# Fitting an antibody to a helix and its neighboring loops

A protein surface that mixes charged, polar and greasy groups poses a chemical problem: a binder must cover the hydrophobic parts without leaving the polar ones cut off from water and short of partners. The target here, a putative bacteriocin transport accessory protein from Eremococcus coleocola, presents such a surface along a glutamate-rich helix and nearby loops.

Target sequence: MSINEVEFMEIINKSFETVTANQAGEYLAADKEKPVFVGRPTCPYCRKFILKLKEIIDESNQEILFVNSENKADQGLAEFRDKYNIKTVPGFLVAKQGEVKVKCDSSMPIEEIKEFIG

Starting antibody Fv: VH: EVQLLESGGGVVQPGGSLRLSCAASGFRFRNSAMNWVRQAPGRGLEWVSAILNSDDDTYYADSVKGRFTISRDNSKNTLYLQMNSLRAEDTAVYYCAKALLFQYEYGGWLLINYWGQGTLVTVSS VL: DIVMTQSPLSLPVTPGEPASISCRSSQSLLDRYGRLLQDWYLQKPGQSPQLLIYLASYRFSGVPDRFSGSGSGTDFTLKISRVEAEDVGVYYCMQSLQLTLTFGQGTRLEIK

Structure prediction before any mutation:
Amino acid sequence: MSINEVEFMEIINKSFETVTANQAGEYLAADKEKPVFVGRPTCPYCRKFILKLKEIIDESNQEILFVNSENKADQGLAEFRDKYNIKTVPGFLVAKQGEVKVKCDSSMPIEEIKEFIG
Amino acid sequence: EVQLLESGGGVVQPGGSLRLSCAASGFRFRNSAMNWVRQAPGRGLEWVSAILNSDDDTYYADSVKGRFTISRDNSKNTLYLQMNSLRAEDTAVYYCAKALLFQYEYGGWLLINYWGQGTLVTVSS
Amino acid sequence: DIVMTQSPLSLPVTPGEPASISCRSSQSLLDRYGRLLQDWYLQKPGQSPQLLIYLASYRFSGVPDRFSGSGSGTDFTLKISRVEAEDVGVYYCMQSLQLTLTFGQGTRLEIK
Repeated sequence: MSINEVEFMEIINKSFETVTANQAGEYLAADKEKPVFVGRPTCPYCRKFILKLKEIIDESNQEILFVNSENKADQGLAEFRDKYNIKTVPGFLVAKQGEVKVKCDSSMPIEEIKEFIG
Repeated sequence: EVQLLESGGGVVQPGGSLRLSCAASGFRFRNSAMNWVRQAPGRGLEWVSAILNSDDDTYYADSVKGRFTISRDNSKNTLYLQMNSLRAEDTAVYYCAKALLFQYEYGGWLLINYWGQGTLVTVSS
Repeated sequence: DIVMTQSPLSLPVTPGEPASISCRSSQSLLDRYGRLLQDWYLQKPGQSPQLLIYLASYRFSGVPDRFSGSGSGTDFTLKISRVEAEDVGVYYCMQSLQLTLTFGQGTRLEIK
């Protein structure tokens, strides 16, 4: 199934909490339980990946933060991506046991994503 | 489901003031662009104002600039329009409208995807 | 401001027949990324507006496939392949390339 960029942002607007890169960094550093999805509506891989995340959210009410990788107004974005080595999108980050784990793999099956979240 | 419910309309004399409210639910209000659009009786739609995802990021139609102030309270999921120095031509149904906000490296755009029921403002001597 | 001009302003149709509404903008609505920033709204009698078509040609969720949009640069068309009674109302084109957002005058579609 393929969605367009408007459908992507409708999902974000309804089911995700959009934050700046600095806000996401604060949550990760504080070892909060919210995963972070880094992506953009113009990326076909991000549009496929979000459908898997939406299914997880719908099943469990999992809270997931969204950082828009194309938002020029987000001044902390470049530093955030450098810090966590986020070379490509979609990026998916979880703080676990004092560490931030990062996957940049849109092909992850839903069950693997659930295990990554914990 | 997305719900937008306007209130605060009424009859007011020219030169008077009114404050409109729009209660929102069913979406992430904080990161939505919000708009006011009005429709004079028997007339078409006219965009009035927008507030993007920052309190300082506000825009106004020339016809209301300096007289109307858009604002939002994200803790209450509520959009406001403070209307001062009202004129007869401000008589209209005022719609609250939510928009998806697209922000790209060189620009952005809005997509109004849901509208409230409207609240009537009548400016009459 | 970008002026949006619709034609016709009044469109009586026979149920089951096609309808076509034109919209012209005073400047190109093509953005630098290749999108046509033009949308269509329907306001049914006694109701608030509802989104029908976005980015000139994409149907919004729940909109029947008898509605289609097309356009280029400054010229946009909304088509209804087979008009039904529930399609009556006023159709507005809108541009979203610039704030101030601007609407066309509206086209009133009625069953004759």

All structures and binding outcomes described here are computed, and none is measured. Binder residues carry the prefix VH or VL, and residues without one belong to the target. Numbering runs sequentially along each chain and follows no antibody scheme. Each design makes its swaps on the running best, initially the starting antibody, and is compared with it.

## The VH loops around target Asn13

Does VH p.Arg28Phe + VH p.Ser32Ala leave binding increased, decreased or unchanged?

Increased, by prediction. In CDR-H1, VH Arg28 lies against target Asn13 and Phe16 and hydrogen-bonds to the backbone of Ser15 and Phe16. Phenylalanine gives up those bonds but keeps the main-chain bond to Asn13 and spreads across Lys14, Ser15, Phe16 and Glu17. VH Ala32 loses the serine's hydrogen bond to Asn13.

Between them, VH Asn31 trades packing on Thr18 for packing on Asn13 and gains bonds to the backbone of Ile12 and Phe16. The loop seems to seat more snugly, though neither swap can be credited alone. Both are carried forward.

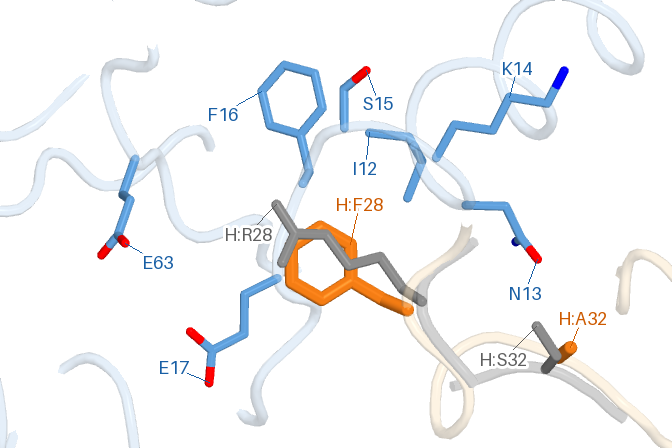
VH p.Arg28Phe + VH p.Ser32Ala beside target Ile12 through Glu17, with old side chains in gray, new ones in orange and target residues in blue. In every panel, a dashed line is a polar contact in that particular model; the text follows the consensus of the predictions, so the two can differ.

Would VH p.Leu100Tyr + VH p.Gln103Ser be a gain or a loss for binding?

A predicted loss. In CDR-H3, VH Leu100 rests on target Met9, Glu10 and Asn13. Tyrosine reaches Val6 and adds hydrogen bonds to Glu10 and Asn13, while VH Ser103, like the glutamine, only grazes the region around Glu70. However, the binder shifts, and VH Phe28 loses its main-chain bond to Asn13 and its contact with Lys14 and Ser15. The larger ring may gain its bonds at the expense of CDR-H1, and neither swap is kept.

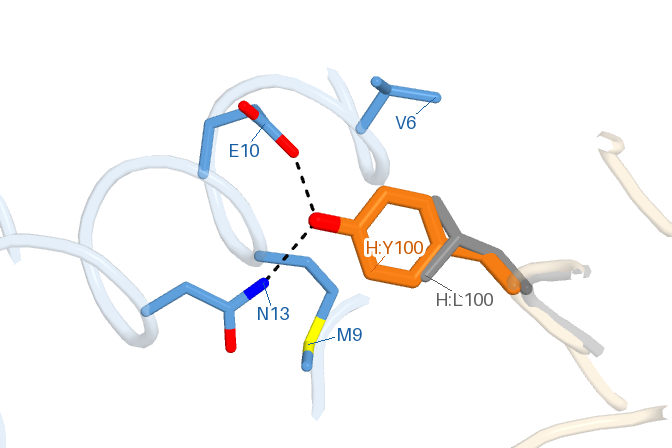
VH p.Leu100Tyr near target Val6, Met9, Glu10 and Asn13, with the old binder laid onto the new pose.

## CDR-H3 and VL along the helix

With VH p.Tyr114Lys + VL p.Arg35Tyr, does the binder hold the target any differently?

Yes, it is predicted to hold far less well. VH Tyr114 hydrogen-bonds to target Lys14, whereas lysine, carrying the same charge as that partner, finds no lasting contact. In CDR-L1, VL Arg35 forms a salt bridge with Glu5, and tyrosine merely lies against it. Either lost interaction could account for the drop.

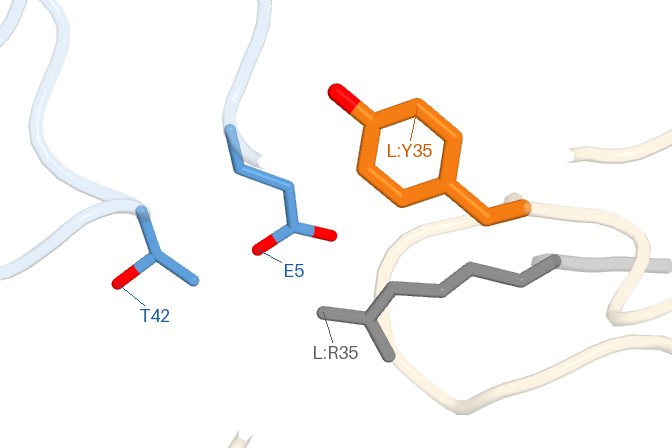
VL p.Arg35Tyr with target Glu5 and Thr42.

Is the effect of VH p.Leu100His + VH p.Tyr104Arg on affinity positive, negative or null?

Strongly negative, as computed. VH His100 retains the leucine's contacts and adds hydrogen bonds to target Glu10 and Asn13. VH Tyr104 bonds to Glu5 and leans on Thr42 and Glu70, but arginine only brushes Glu5 and Lys72. New bonds also appear from VH Gln103 to Asn71 and from VH Asn113 to Glu10, so extra hydrogen bonds are no guarantee of improvement. Burying a polar histidine may be costly, as may placing arginine near Lys72.

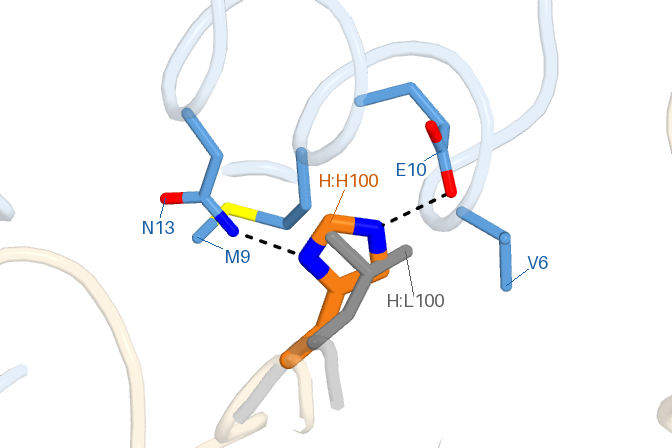
VH p.Leu100His with target Val6, Met9, Glu10 and Asn13.

If you try VH p.Leu111Ser + VL p.Tyr54Asn, what outcome for binding would you anticipate?

A steep predicted decline. VH Leu111 in CDR-H3 and the framework residue VL Tyr54 both cover target Val6, and the tyrosine also hydrogen-bonds to Asn4. The variant cannot be placed reliably on the target, so its contacts are unknown. Small polar side chains would plausibly leave the valine without its hydrophobic cover.

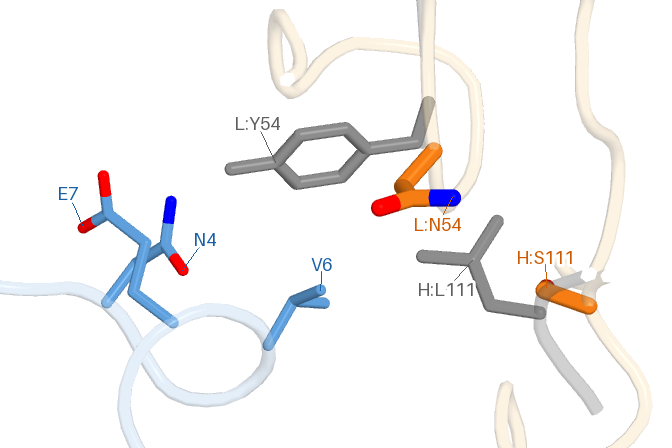
VH p.Leu111Ser + VL p.Tyr54Asn with target Asn4, Val6 and Glu7.

How does VH p.Phe102Tyr + VH p.Trp109Gln change affinity?

It is expected to lower it greatly. In CDR-H3, VH Phe102 sits against target Glu5, Val6 and Met9, while VH Trp109 only skims Glu5 and Val6. No dependable bound arrangement emerges for the variant. An added hydroxyl may suit this greasy patch poorly, or the tryptophan may support the loop's shape.

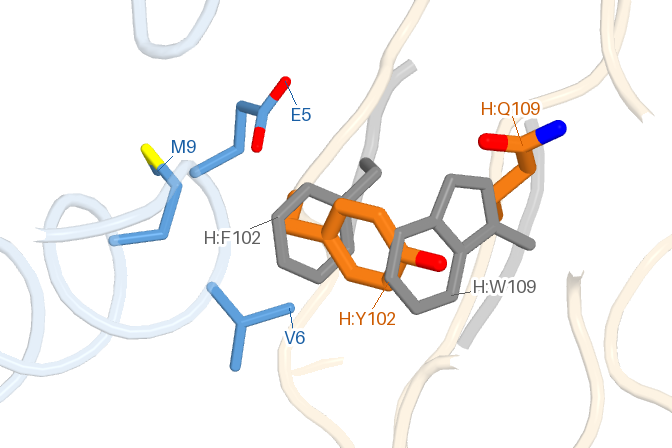
VH p.Phe102Tyr + VH p.Trp109Gln with target Glu5, Val6 and Met9.

Would you class binding after VH p.Phe102Leu + VL p.Tyr54Ile as increased, decreased or unchanged?

Sharply decreased, in the prediction. Both replacements are hydrophobic, but they remove the rings that meet target Val6, along with the tyrosine's capacity to bond to Asn4. The modelled complex is too uncertain to reveal new contacts. Greasiness alone appears insufficient here, and shape or reach probably matters too.

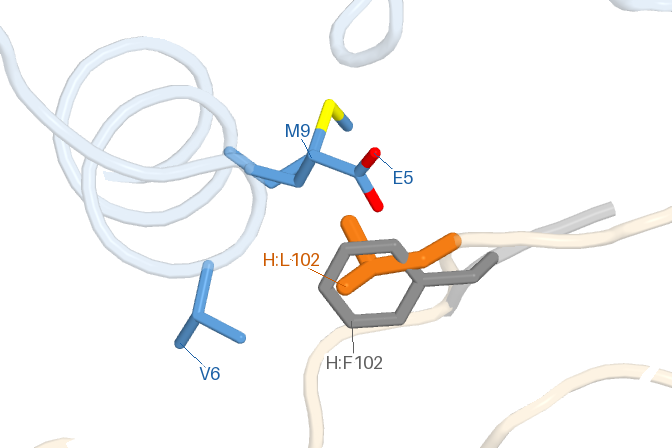
VH p.Phe102Leu with target Glu5, Val6 and Met9.

## The helix from target Val6 to Lys14

Is VH p.Phe27Tyr + VH p.Leu100His a gain or a loss for binding?

A large computed loss. VH Phe27 lightly touches target Asn13 and Lys14, and tyrosine grazes only Asn13. VH His100 bonds to Glu10 but retains packing only on Met9. VH Asn31 and VH Asn53 gain bonds to Asn71, while VH Phe28 loses its main-chain bond and its hold on Lys14 and Ser15. Histidine at VH position 100 accompanies a large drop again, which casts suspicion on it without isolating it.

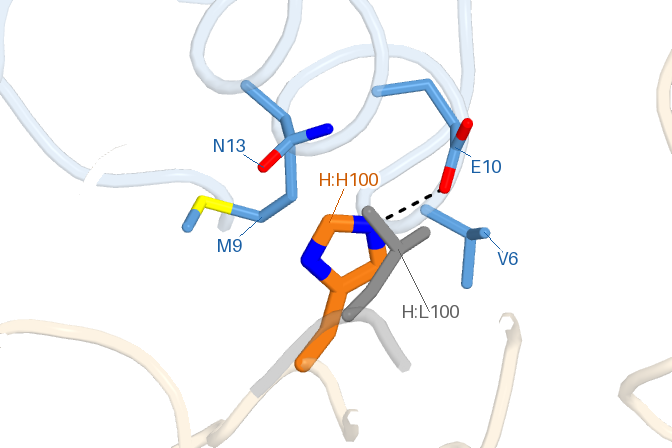
VH p.Leu100His beside target Val6, Met9, Glu10 and Asn13.

If we swap in VH p.Ala32Gly + VL p.Leu55Ile, does the binder's grip change?

Not really; the predicted grip is about the same. VH position 32 stays in glancing contact with target Asn13, as does VL position 55, in CDR-L2, with Val6. Elsewhere, VH Phe27 and VH Trp109 settle onto Asn13 and Val6 respectively, and VH Phe102 loses its packing on Glu5. These marginal positions seem to tolerate small changes, and the running best stays.

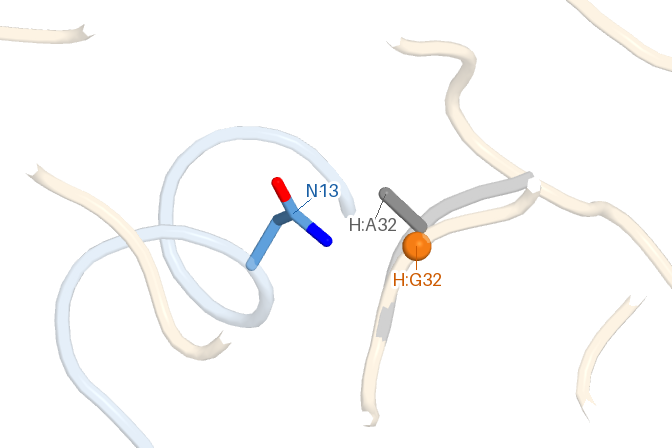
VH p.Ala32Gly with target Asn13.

## The CDR-H3 tip and the VL rim

Does VH p.Tyr104Thr + VL p.Tyr33Asp have a positive, negative or null effect on affinity?

Positive, by prediction. VH Thr104 gives up the tyrosine's bond to target Glu5 and its packing on Thr42 and Glu70, and just brushes Lys72. Its neighbor VH Gln103 gains a hydrogen bond to Asn71. VL position 33, in CDR-L1, has no persistent target contact before or after.

A smaller residue may let the loop tip settle more comfortably, but the contacts do not clearly explain the gain. Both swaps join the running best.

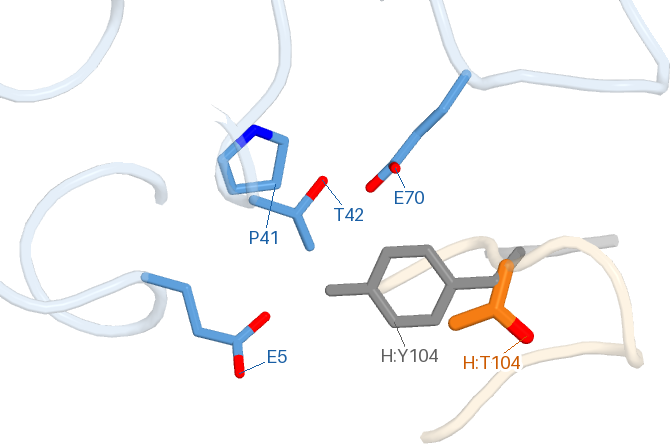
VH p.Tyr104Thr with target Glu5, Pro41, Thr42 and Glu70.

What would you anticipate from VH p.Glu105Phe + VL p.Arg32Gly?

Essentially no change in predicted binding. VH Glu105 lies against target Lys72, and phenylalanine touches it more lightly. In CDR-L1, neither arginine nor glycine at VL position 32 steadily engages the target. The negative charge beside Lys72 appears dispensable.

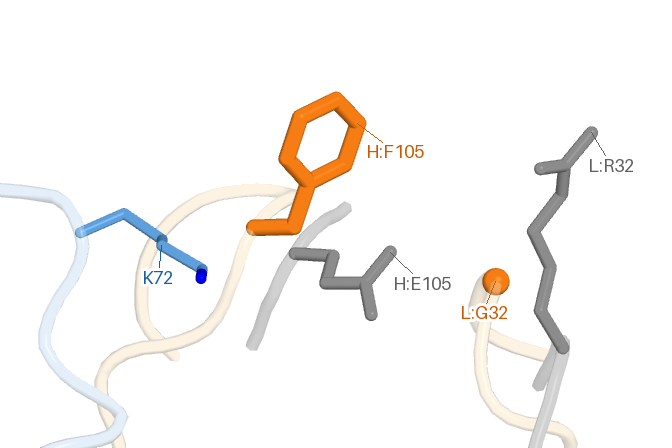
VH p.Glu105Phe + VL p.Arg32Gly with target Lys72.

How does VH p.Glu105Phe + VL p.Tyr58Asn alter affinity?

It probably leaves it unchanged, according to the prediction. Here VH Phe105 rests on target Lys72 as the glutamate does, perhaps using the lysine's hydrocarbon stem. VL position 58, in CDR-L2, only skirts Asn4 with either side chain, so little is traded.

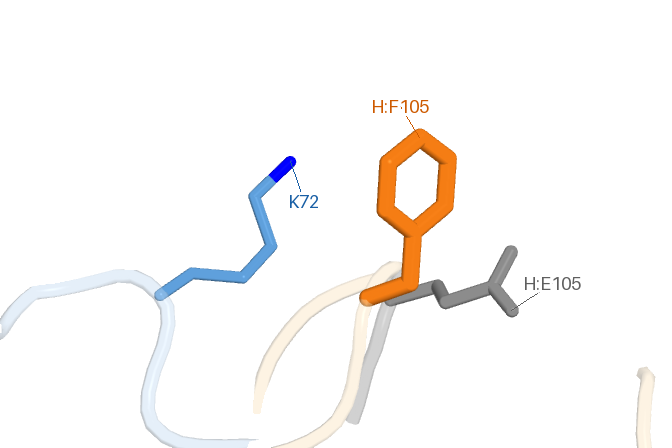
VH p.Glu105Phe beside target Lys72.

Is binding increased, decreased or unchanged by VH p.Glu105Phe + VL p.Phe60Arg?

About unchanged, as modelled. VH Phe105 again preserves contact with target Lys72. In CDR-L2, VL Phe60 scarcely reaches Glu10, whereas arginine forms a salt bridge with it. An ion pair at the rim may only repay the cost of shedding water. None of the designs containing VH Phe105 is carried forward.

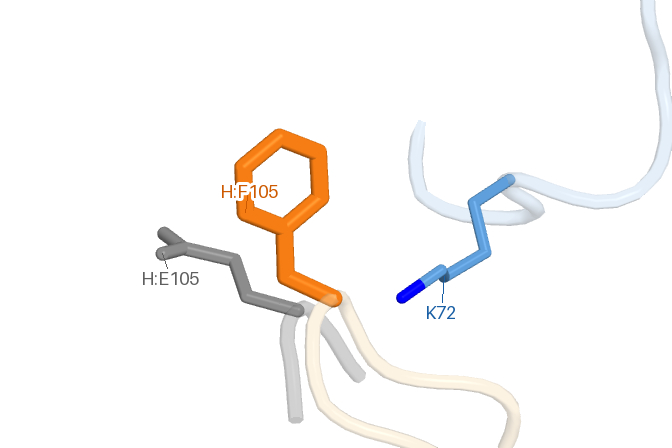
VH p.Glu105Phe and target Lys72.

## The two ends of the helix

Would binding gain or lose from VH p.Phe27Thr + VH p.Phe28Met?

It is predicted to lose. In the running best, VH Phe27 leans on target Lys14, while threonine only grazes Asn13. VH Met28 keeps the main-chain bond and contacts Asn13 and Glu17, but no longer covers Lys14 through Phe16. VH Asn31 moves its packing from Asn13 to Thr18 and loses its bonds to the backbone of Ile12 and Phe16. One or both rings may help position that asparagine.

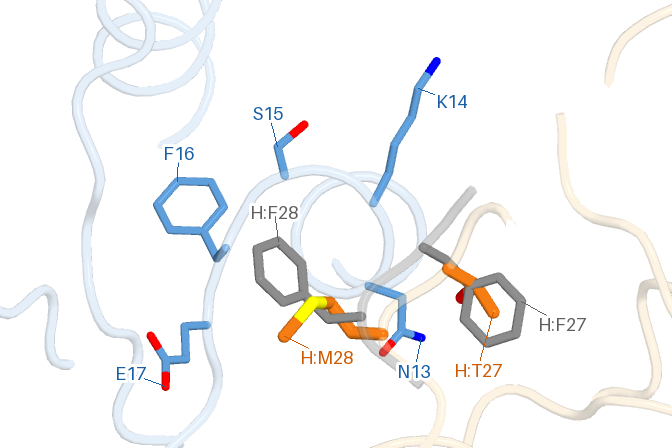
VH p.Phe27Thr + VH p.Phe28Met with target Asn13 through Glu17.

Does the binder hold on any differently with VH p.Phe27Trp + VH p.Asn31Lys?

Yes, its computed hold is much weaker. VH Asn31 bonds to the backbone of target Ile12, Phe16 and Thr18. Lysine retains only the Phe16 bond and lies against Thr18. VH Trp27 makes just fleeting contact with Asn13 and Lys14, where phenylalanine rests on Lys14.

The VH Arg30 salt bridge to Glu17, the VH Lys98 bond to Asn13 and the VH Phe28 contact with Lys14 also disappear. A short amide that both donates and accepts hydrogen bonds probably suits this backbone better than lysine does, though the bulky tryptophan may contribute.

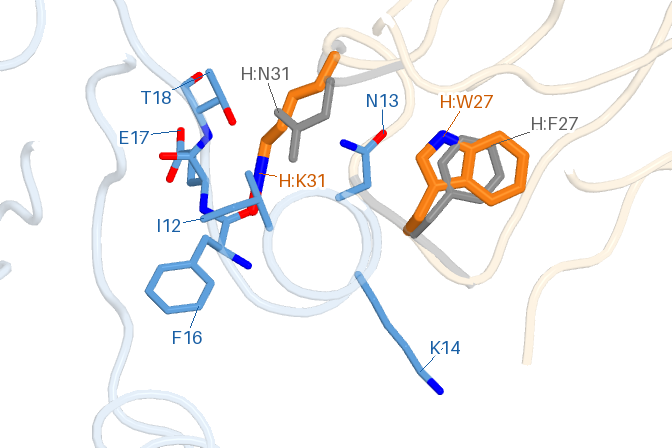
VH p.Phe27Trp + VH p.Asn31Lys with target Ile12, Asn13, Lys14, Phe16, Glu17 and Thr18.

Is the effect of VH p.Phe102Val + VL p.Tyr54Leu positive, negative or null?

Strongly negative for predicted affinity. The original rings together meet target Asn4, Glu5, Val6 and Met9, and their aliphatic replacements yield no trustworthy placement of the binder. This again suggests that at least one ring is needed around Val6.

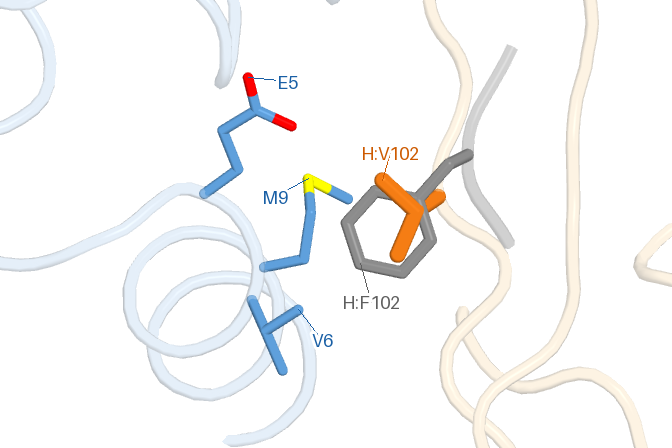
VH p.Phe102Val with target Glu5, Val6 and Met9.

If you try VH p.Phe28Gln + VL p.Tyr54Phe, what would you expect for binding?

A large predicted decline. VH Gln28 keeps the main-chain bond and touches target Asn13 and Lys14, but gives up Ser15 through Glu17, and VH Phe27 comes off Lys14. VL Phe54 still covers Val6 but has no hydroxyl to bond to Asn4. Reduced coverage, the missing bond or both could be responsible, and the running best stays.

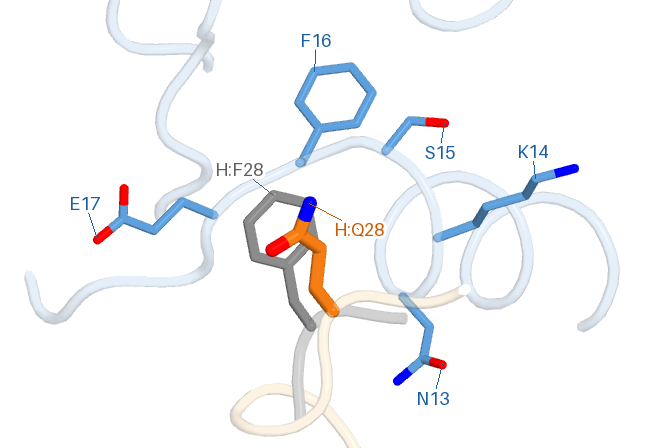
VH p.Phe28Gln with target Asn13 through Glu17.

## The whole interface

The best design overall carries VH p.Arg28Phe + VH p.Ser32Ala + VH p.Tyr104Thr + VL p.Tyr33Asp. It is predicted to bind far better than the starting antibody, and its interface is modelled with confidence.

Final sequence: VH: EVQLLESGGGVVQPGGSLRLSCAASGFFFRNAAMNWVRQAPGRGLEWVSAILNSDDDTYYADSVKGRFTISRDNSKNTLYLQMNSLRAEDTAVYYCAKALLFQTEYGGWLLINYWGQGTLVTVSS VL: DIVMTQSPLSLPVTPGEPASISCRSSQSLLDRDGRLLQDWYLQKPGQSPQLLIYLASYRFSGVPDRFSGSGSGTDFTLKISRVEAEDVGVYYCMQSLQLTLTFGQGTRLEIK

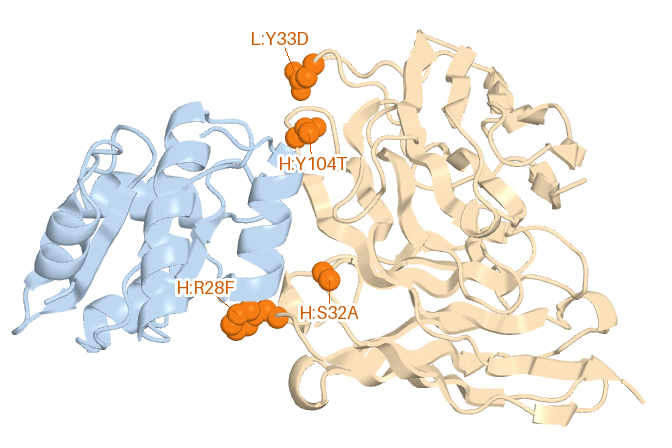
The final complex, with the target in pale blue, the binder in pale orange and side chains that differ from the start as orange spheres.

Because the swaps come in pairs, preferences at single positions remain inferences. Where the target helix runs into the loop at Phe16, the predictions favor phenylalanines at VH positions 27 and 28 and a compact amide, VH Asn31, bonding to the target backbone. VH Arg30 pairs with Glu17, and VH Lys98 bonds to Asn13.

Along the helix, they favor hydrophobic cover for target Val6 and Met9 from VH Leu100, VH Phe102, VH Leu111 and VL Tyr54. The polar edge is met by that tyrosine's hydroxyl at Asn4 and by the positive charge of VL Arg35 at Glu5. Near Asn71, they favor VH Gln103 beside a small VH Thr104, a swap seen only together with VL Asp33. VH position 105 and the lightly engaged CDR-L2 positions tolerate the swaps tried, without benefit.

The predictions argue against polar rings at VH position 100, smaller or more polar side chains in the cover over target Val6, and any added hydrogen bond that comes at the price of unseating CDR-H1.